Side-chain changes at the interface between an antibody Fv and the NBS1 BRCT domain

The starting design is an antibody Fv that sits against the BRCT domain of the DNA repair and telomere maintenance protein NBS1 from Chaetomium thermophilum, with CDR-H3 lying in a largely hydrophobic patch. All structures and effects on binding described here are computed, so they are plausible estimates rather than measurements.

Target sequence: GYTFIFYEKKQYDNLFPAISAGKGKALLKEVVPNRTRVDEFVRYVKSVAGEKGLGSFEDGSEGKGVVVVRYTPKGEDSAWYAEFFTKFAQQLDHRPIDQKEFLEAI

Starting design: VH: QVQLVQSGAEVKKPGSSVKVSCKASGYNFTYSRMSWVRQAPGQGLEYLGYIVPALGMTNYNDKFKGRVTITADKSTSTAYMELSSLRSEDTAVYYCARLGGMIFIDAEDVWGQGTMVTVSS VL: DVVMTQSPLSLPVTLGQPASISCRSSQSLSNIFGIYALYWFQQRPGQSPRRLIYKASNRDSGVPDRFSGSGSGTDFTLKISRVEAEDVGVYYCMQRRFGPVTFGQGTKLEIK

Residues are numbered sequentially along each chain, not by an antibody scheme. Heavy-chain M102 and I103 form backbone hydrogen bonds with target A105, while heavy-chain F104 reaches toward target F4 and I19. Around this centre, heavy-chain Y31 and M57 rest on target helices, and light-chain I32 and F33 cover target F57 and I97. Each mutant is made from, and compared with, the working design, meaning the best design so far.

The first mutant combines heavy-chain I103L with light-chain I32V. The heavy-chain isoleucine touches target F4, F102, A105 and I106, and the light-chain one target F57, I97 and E101. The pair is predicted to be damaging. No reliable placement on the target emerges, so contacts cannot show which edit is responsible.

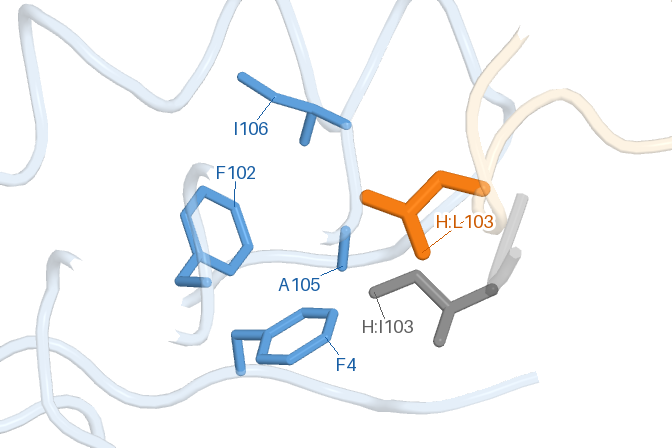
Heavy-chain I103L beside target F4, F102, A105 and I106, with the old side chain gray, the new one orange and target residues blue. In every panel, a dashed line is a polar contact in that particular model; a bond that most other predictions lack is treated as absent in the text.

Heavy-chain I105P replaces a residue that grazes target G22, and accompanies light-chain F98R, at a position with no lasting target contact. This combination is predicted to be damaging. The complex is too uncertain to interpret, although proline may restrict the CDR-H3 backbone unfavorably.

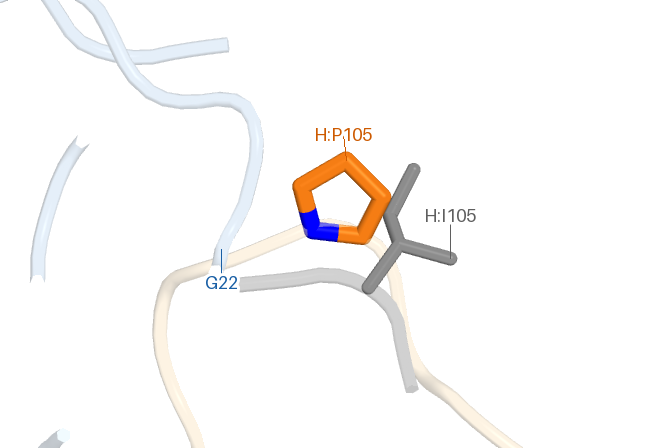
Heavy-chain I105P beside target G22.

Light-chain F98R is next paired with heavy-chain V52F in CDR-H2, and neither original residue touches the target consistently. The result is predicted to be advantageous, and both edits enter the working design. Heavy-chain F52 meets target L15, L103 and I106, and heavy-chain Y50 and N59 now engage target E104, although light-chain R96 loses its hydrogen bond to target I106. The ring plausibly fills a hydrophobic space beyond the reach of valine. The new arginine finds no steady partner, but the two contributions cannot be separated.

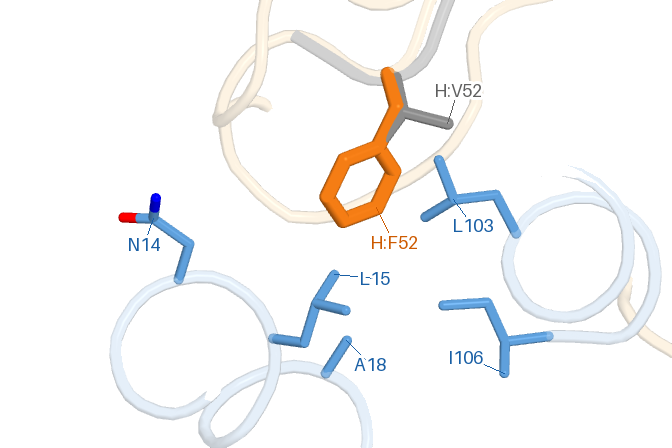
Heavy-chain V52F among target N14, L15, A18, L103 and I106, with the old binder laid onto the new pose.

Heavy-chain A54G and I103L alter an alanine that brushes target N14 and an isoleucine now lying against target Y2, F4, A105 and I106. Together they are predicted to be severely damaging. No dependable pose results. Glycine may loosen CDR-H2, but there are no contacts to test that idea against.

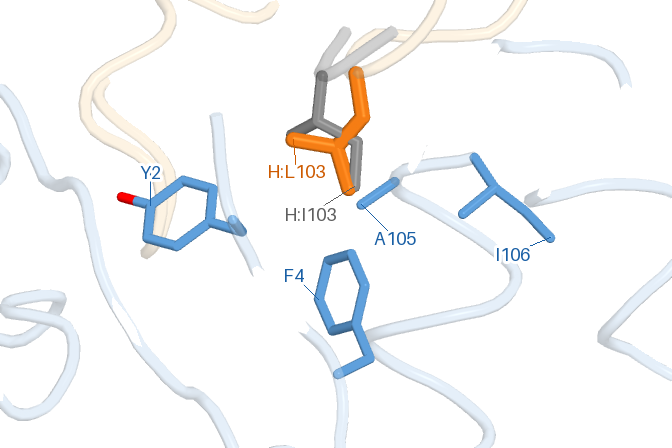
Heavy-chain I103L with target Y2, F4, A105 and I106.

The single edit heavy-chain F104L removes a ring that contacts target F4, I19, G22, G24 and I106. It is predicted to be advantageous and is carried forward. Leucine retains target G22 and I106, and neighboring heavy-chain I105 gains a backbone hydrogen bond with target G22. The smaller side chain probably lets the loop settle where the backbones can pair, outweighing the lost packing.

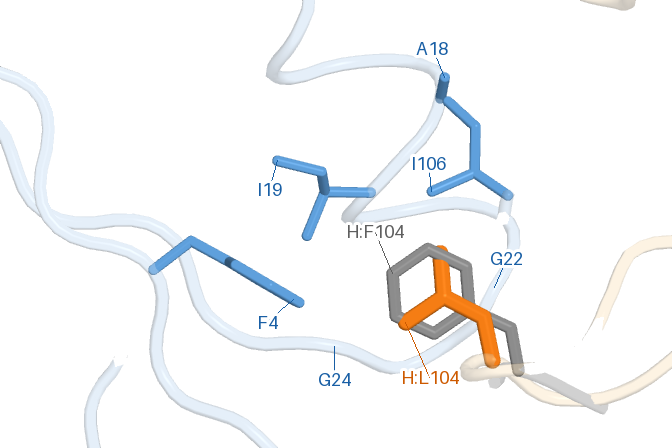
Heavy-chain F104L with target F4, I19, G22, G24 and I106.

Heavy-chain L104F restores the ring beside target G22 and I106, while light-chain I32V shortens a residue touching target F57 and I97. The predicted effect is damaging. Phenylalanine regains target F4 and I19, but the backbone bond to target G22 disappears, and valine no longer reaches target F57. Either loss could matter.

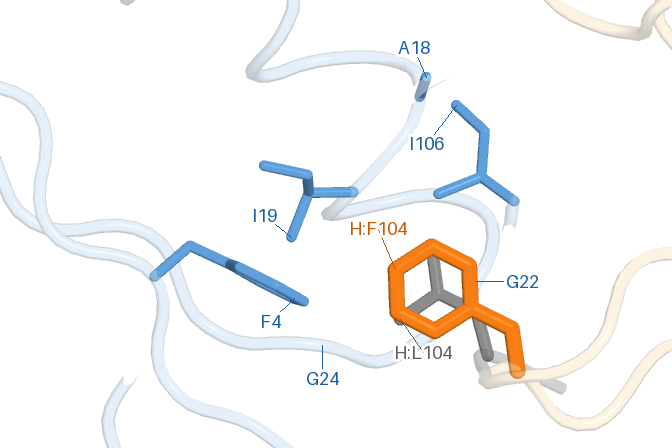
Heavy-chain L104F with target F4, I19, G22 and I106.

Heavy-chain G101I and light-chain G99R add side chains where the former glycine skims target A105 and I106 and the latter makes no stable contact. This mutant is predicted to be damaging. Isoleucine meets target I106 and arginine lies against target K100 and E104. Target E104 gains a salt bridge with heavy-chain R33 but loses its hydrogen bond with heavy-chain N59. Repulsion between the new arginine and target K100, or the loss of glycine flexibility, may outweigh the additions.

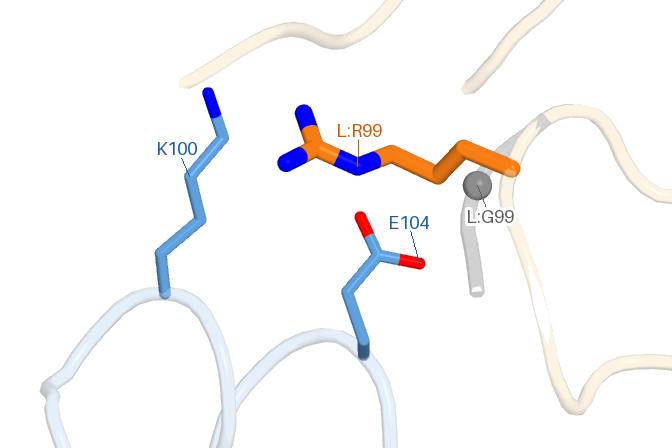
Light-chain G99R beside target K100 and E104.

Heavy-chain Y50R and I105L change a tyrosine resting on target E104 and an isoleucine against target G22 and K23. They are predicted to be damaging. Leucine preserves the old contacts, including the backbone bond, and arginine forms a salt bridge with target E104 as heavy-chain N59 loses its hydrogen bond there. Because charged groups are costly to strip of water, the bridge may be a poor exchange.

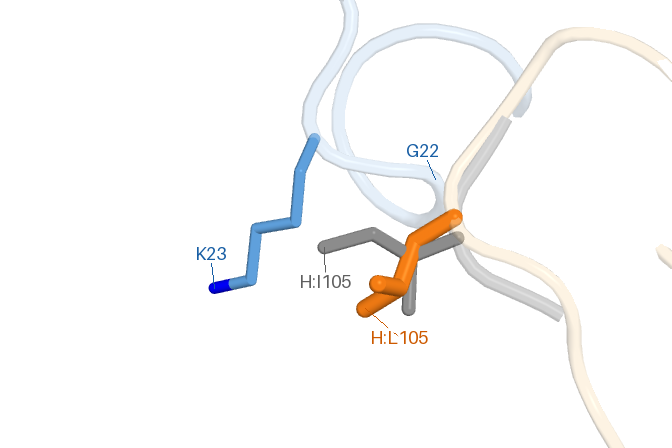
Heavy-chain I105L beside target G22 and K23.

In CDR-H1, heavy-chain R33P replaces an arginine that touches target E104 and donates hydrogen bonds to the backbone of target L103 and I106. The edit is predicted to be damaging. Proline contacts target I106 but cannot supply those bonds, which is the likely cost. Light-chain R97 also comes close to the similarly charged target R95.

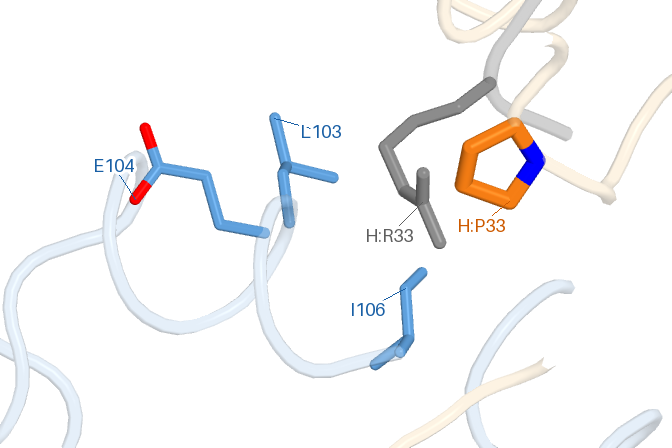
Heavy-chain R33P with target L103, E104 and I106.

Heavy-chain M57V, at a contact with target L103, is combined with light-chain F33L, where the ring covers target Y2, F57 and I97. The pair is predicted to be tolerated, with little net change, and is not adopted. Valine touches target K100 and L103, while leucine shifts to target E62 and K64. New hydrogen bonds from heavy-chain R33 and Y50 to the target backbone may offset the lost aromatic packing.

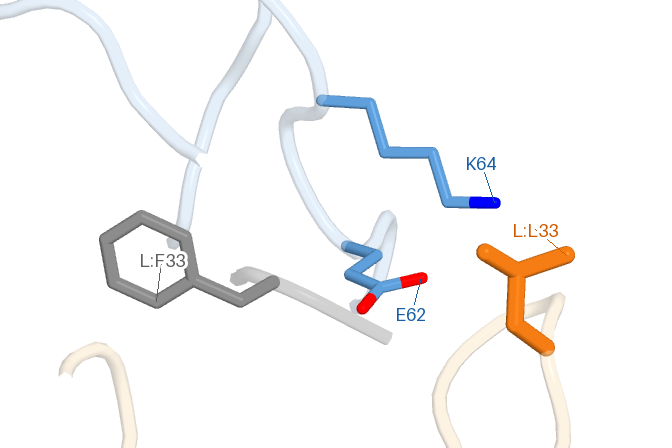
Light-chain F33L near target E62 and K64, with the old binder laid onto the new pose.

Heavy-chain Y31M and L104T replace a tyrosine lying on target P17 and A18 and the leucine on target G22 and I106. Their predicted effect is severely damaging. The Fv can no longer be placed with confidence. Losing the ring, or putting a short polar side chain in a hydrophobic site, could be responsible.

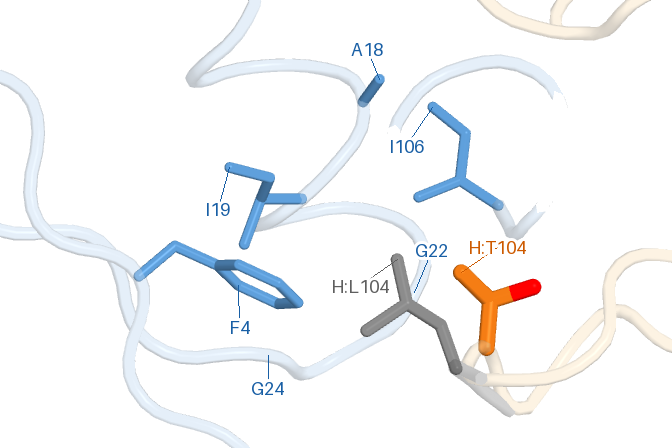
Heavy-chain L104T with target F4, I19, G22 and I106.

Heavy-chain M57L changes only the CDR-H2 methionine that touches target L103. It is predicted to be tolerated, an essentially neutral edit that is not retained. Leucine contacts target K100 and L103, while heavy-chain L55 loses the latter. The position appears to accept several aliphatic shapes.

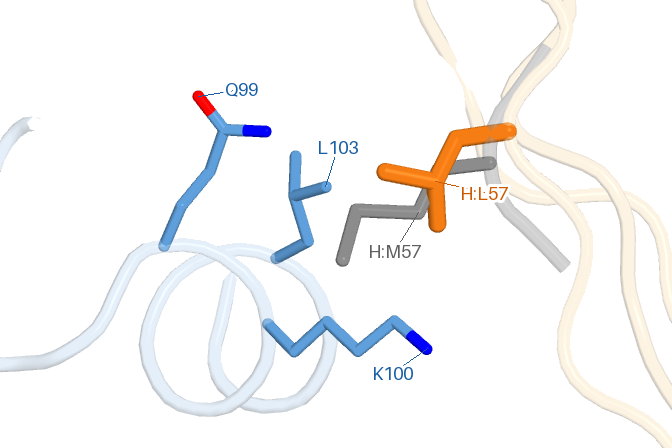
Heavy-chain M57L beside target Q99, K100 and L103.

Heavy-chain R33W puts an aromatic residue in place of the arginine bonded to the backbone of target L103 and I106. This is predicted to be damaging. Tryptophan only grazes target L103 and E104, and the hydrogen bonds from heavy-chain N59 to target E104 and heavy-chain I105 to target G22 also vanish. The rigid ring probably cannot position a donor as arginine does.

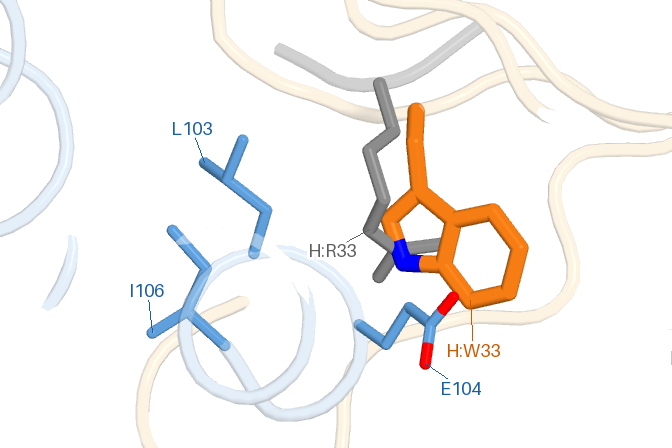
Heavy-chain R33W with target L103, E104 and I106.

Heavy-chain R33K changes the same arginine, alongside heavy-chain I103L, where isoleucine touches target Y2, F4, F102, A105 and I106. The mutant is predicted to be tolerated, roughly matching the working design without replacing it. Lysine bonds to the backbone of target L103, E104 and I106, suggesting that a long, flexible donor is what suits this site. Leucine keeps the backbone bond with target A105 but loses target F102 and I106. It can therefore be accommodated in at least this setting.

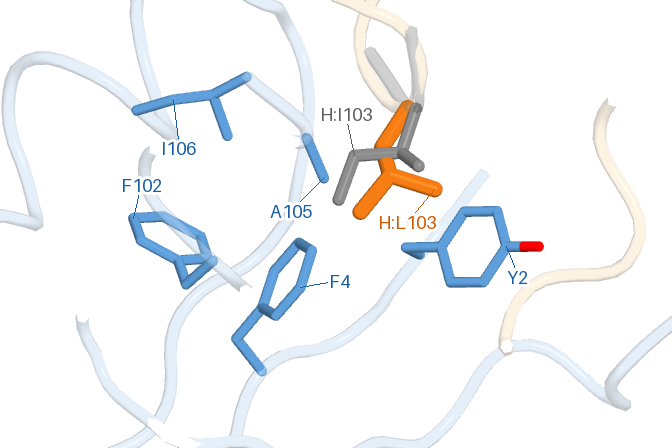
Heavy-chain I103L among target Y2, F4, F102, A105 and I106.

Heavy-chain M102W enlarges a residue that touches and pairs with target A105, and light-chain I32M replaces the isoleucine on target F57 and I97. The combination is predicted to be advantageous and becomes the working design. Tryptophan keeps the same contacts, while the new methionine lies against target R95. These contacts do not readily explain the gain, and neither edit can be credited alone.

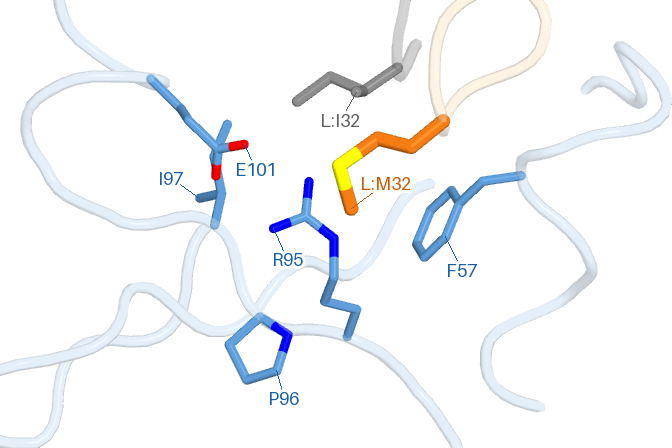
Light-chain I32M with target F57, R95, P96, I97 and E101.

Heavy-chain G101R, at the glycine skimming target A105 and I106, comes with light-chain G99A, at the glycine lacking a steady contact. The two are predicted to be severely damaging. Arginine meets target I106 and alanine brushes target E104, but heavy-chain I103 loses its backbone bond with target A105 and heavy-chain L104 leaves target I106. The added bulk probably displaces the centre of CDR-H3.

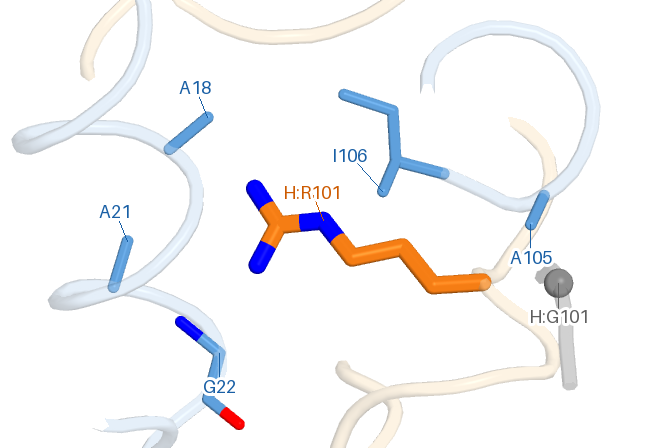
Heavy-chain G101R among target A18, A21, G22, A105 and I106.

Light-chain G34L alters a CDR-L1 glycine whose backbone bonds with that of target F57. It is predicted to be tolerated, making no appreciable difference, and is left out. Leucine lies against target F57 and E58 without that bond, so packing may roughly compensate for it.

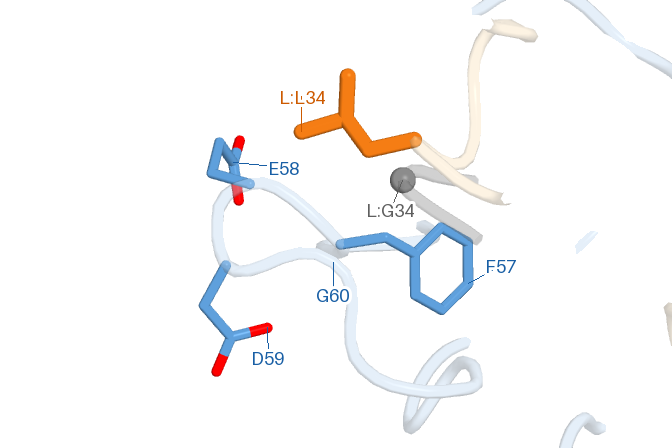
Light-chain G34L beside target F57, E58, D59 and G60.

Heavy-chain W102P replaces the tryptophan that rests on target A105 and shares a backbone hydrogen bond with it. Proline here is predicted to be damaging. It still touches target A105, but the bond is lost, probably because proline has no amide hydrogen. Light-chain G34 and R96 also lose their bonds to the target, and a new one between heavy-chain G101 and target I106 apparently does not compensate.

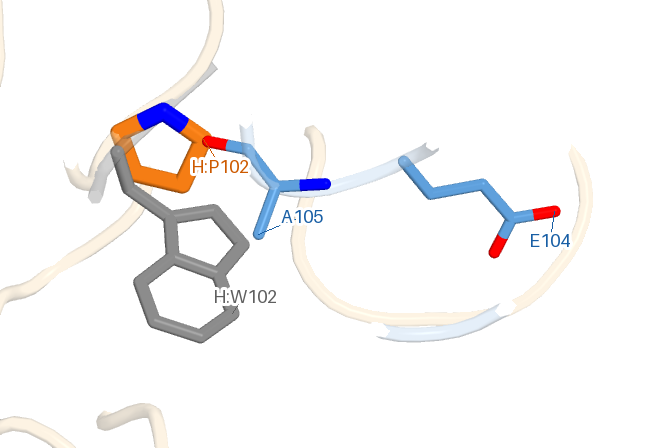
Heavy-chain W102P beside target E104 and A105.

Heavy-chain L104F is paired with light-chain M32V. The leucine now touches target F4, G22 and I106, and the methionine target R95. This mutant is predicted to be damaging. Valine contacts target E58 instead, and the ring adds target I19, G24 and F102, but heavy-chain I105 again loses its backbone bond with target G22. That recurring loss suggests that the ring obstructs backbone pairing.

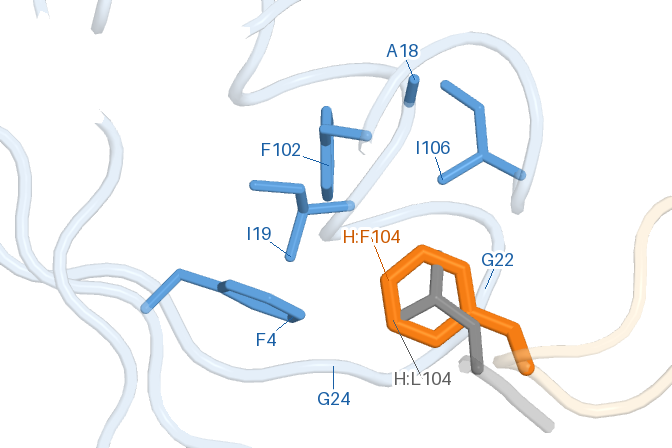
Heavy-chain L104F with target F4, I19, G22, G24, F102 and I106.

The best design overall carries heavy-chain V52F, M102W and F104L with light-chain I32M and F98R. It is predicted to be a large improvement on the start, and its interface is modelled with moderate confidence.

Final design: VH: QVQLVQSGAEVKKPGSSVKVSCKASGYNFTYSRMSWVRQAPGQGLEYLGYIFPALGMTNYNDKFKGRVTITADKSTSTAYMELSSLRSEDTAVYYCARLGGWILIDAEDVWGQGTMVTVSS VL: DVVMTQSPLSLPVTLGQPASISCRSSQSLSNMFGIYALYWFQQRPGQSPRRLIYKASNRDSGVPDRFSGSGSGTDFTLKISRVEAEDVGVYYCMQRRRGPVTFGQGTKLEIK

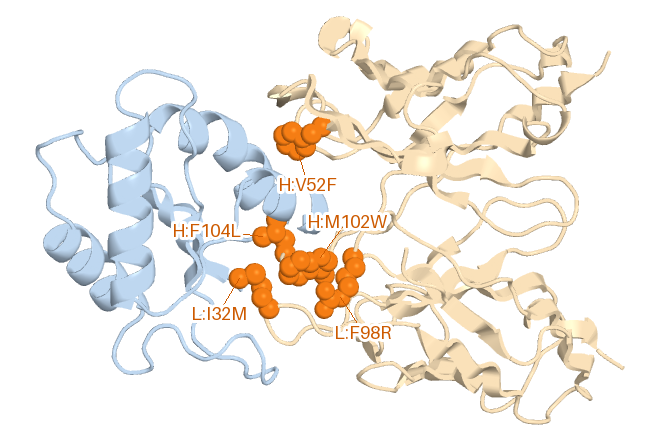
The whole final complex, with the target pale blue, the binder pale orange and side chains that differ from the start as orange spheres.

Against this target, the predictions favor a hydrophobic CDR-H3 that pairs backbone to backbone, through heavy-chain positions 102 and 103 with target A105 and heavy-chain position 105 with target G22. Leucine is preferred to phenylalanine at heavy-chain 104, even though it touches less of the target. Heavy-chain 33 suits a long, positively charged donor that reaches the backbone of target L103 and I106.

Around that core, the favored design has an aromatic residue at heavy-chain 52 against target L15, L103 and I106, and keeps heavy-chain Y31 on target P17 and A18 and heavy-chain Y50 and N59 on target E104. Support for heavy-chain F52 and W102 and light-chain M32 as improvements comes only from paired edits. Heavy-chain 57 and light-chain 34 leave room for aliphatic substitutions.

The predictions disfavor proline at heavy-chain 33 or 102 and tryptophan at heavy-chain 33. Paired edits also argue, less directly, against adding side chains at heavy-chain G101 and light-chain G99, placing positive charge beside target K100, or using valine at light-chain 32. Extra packing is generally not predicted to help when it costs the central backbone hydrogen bonds.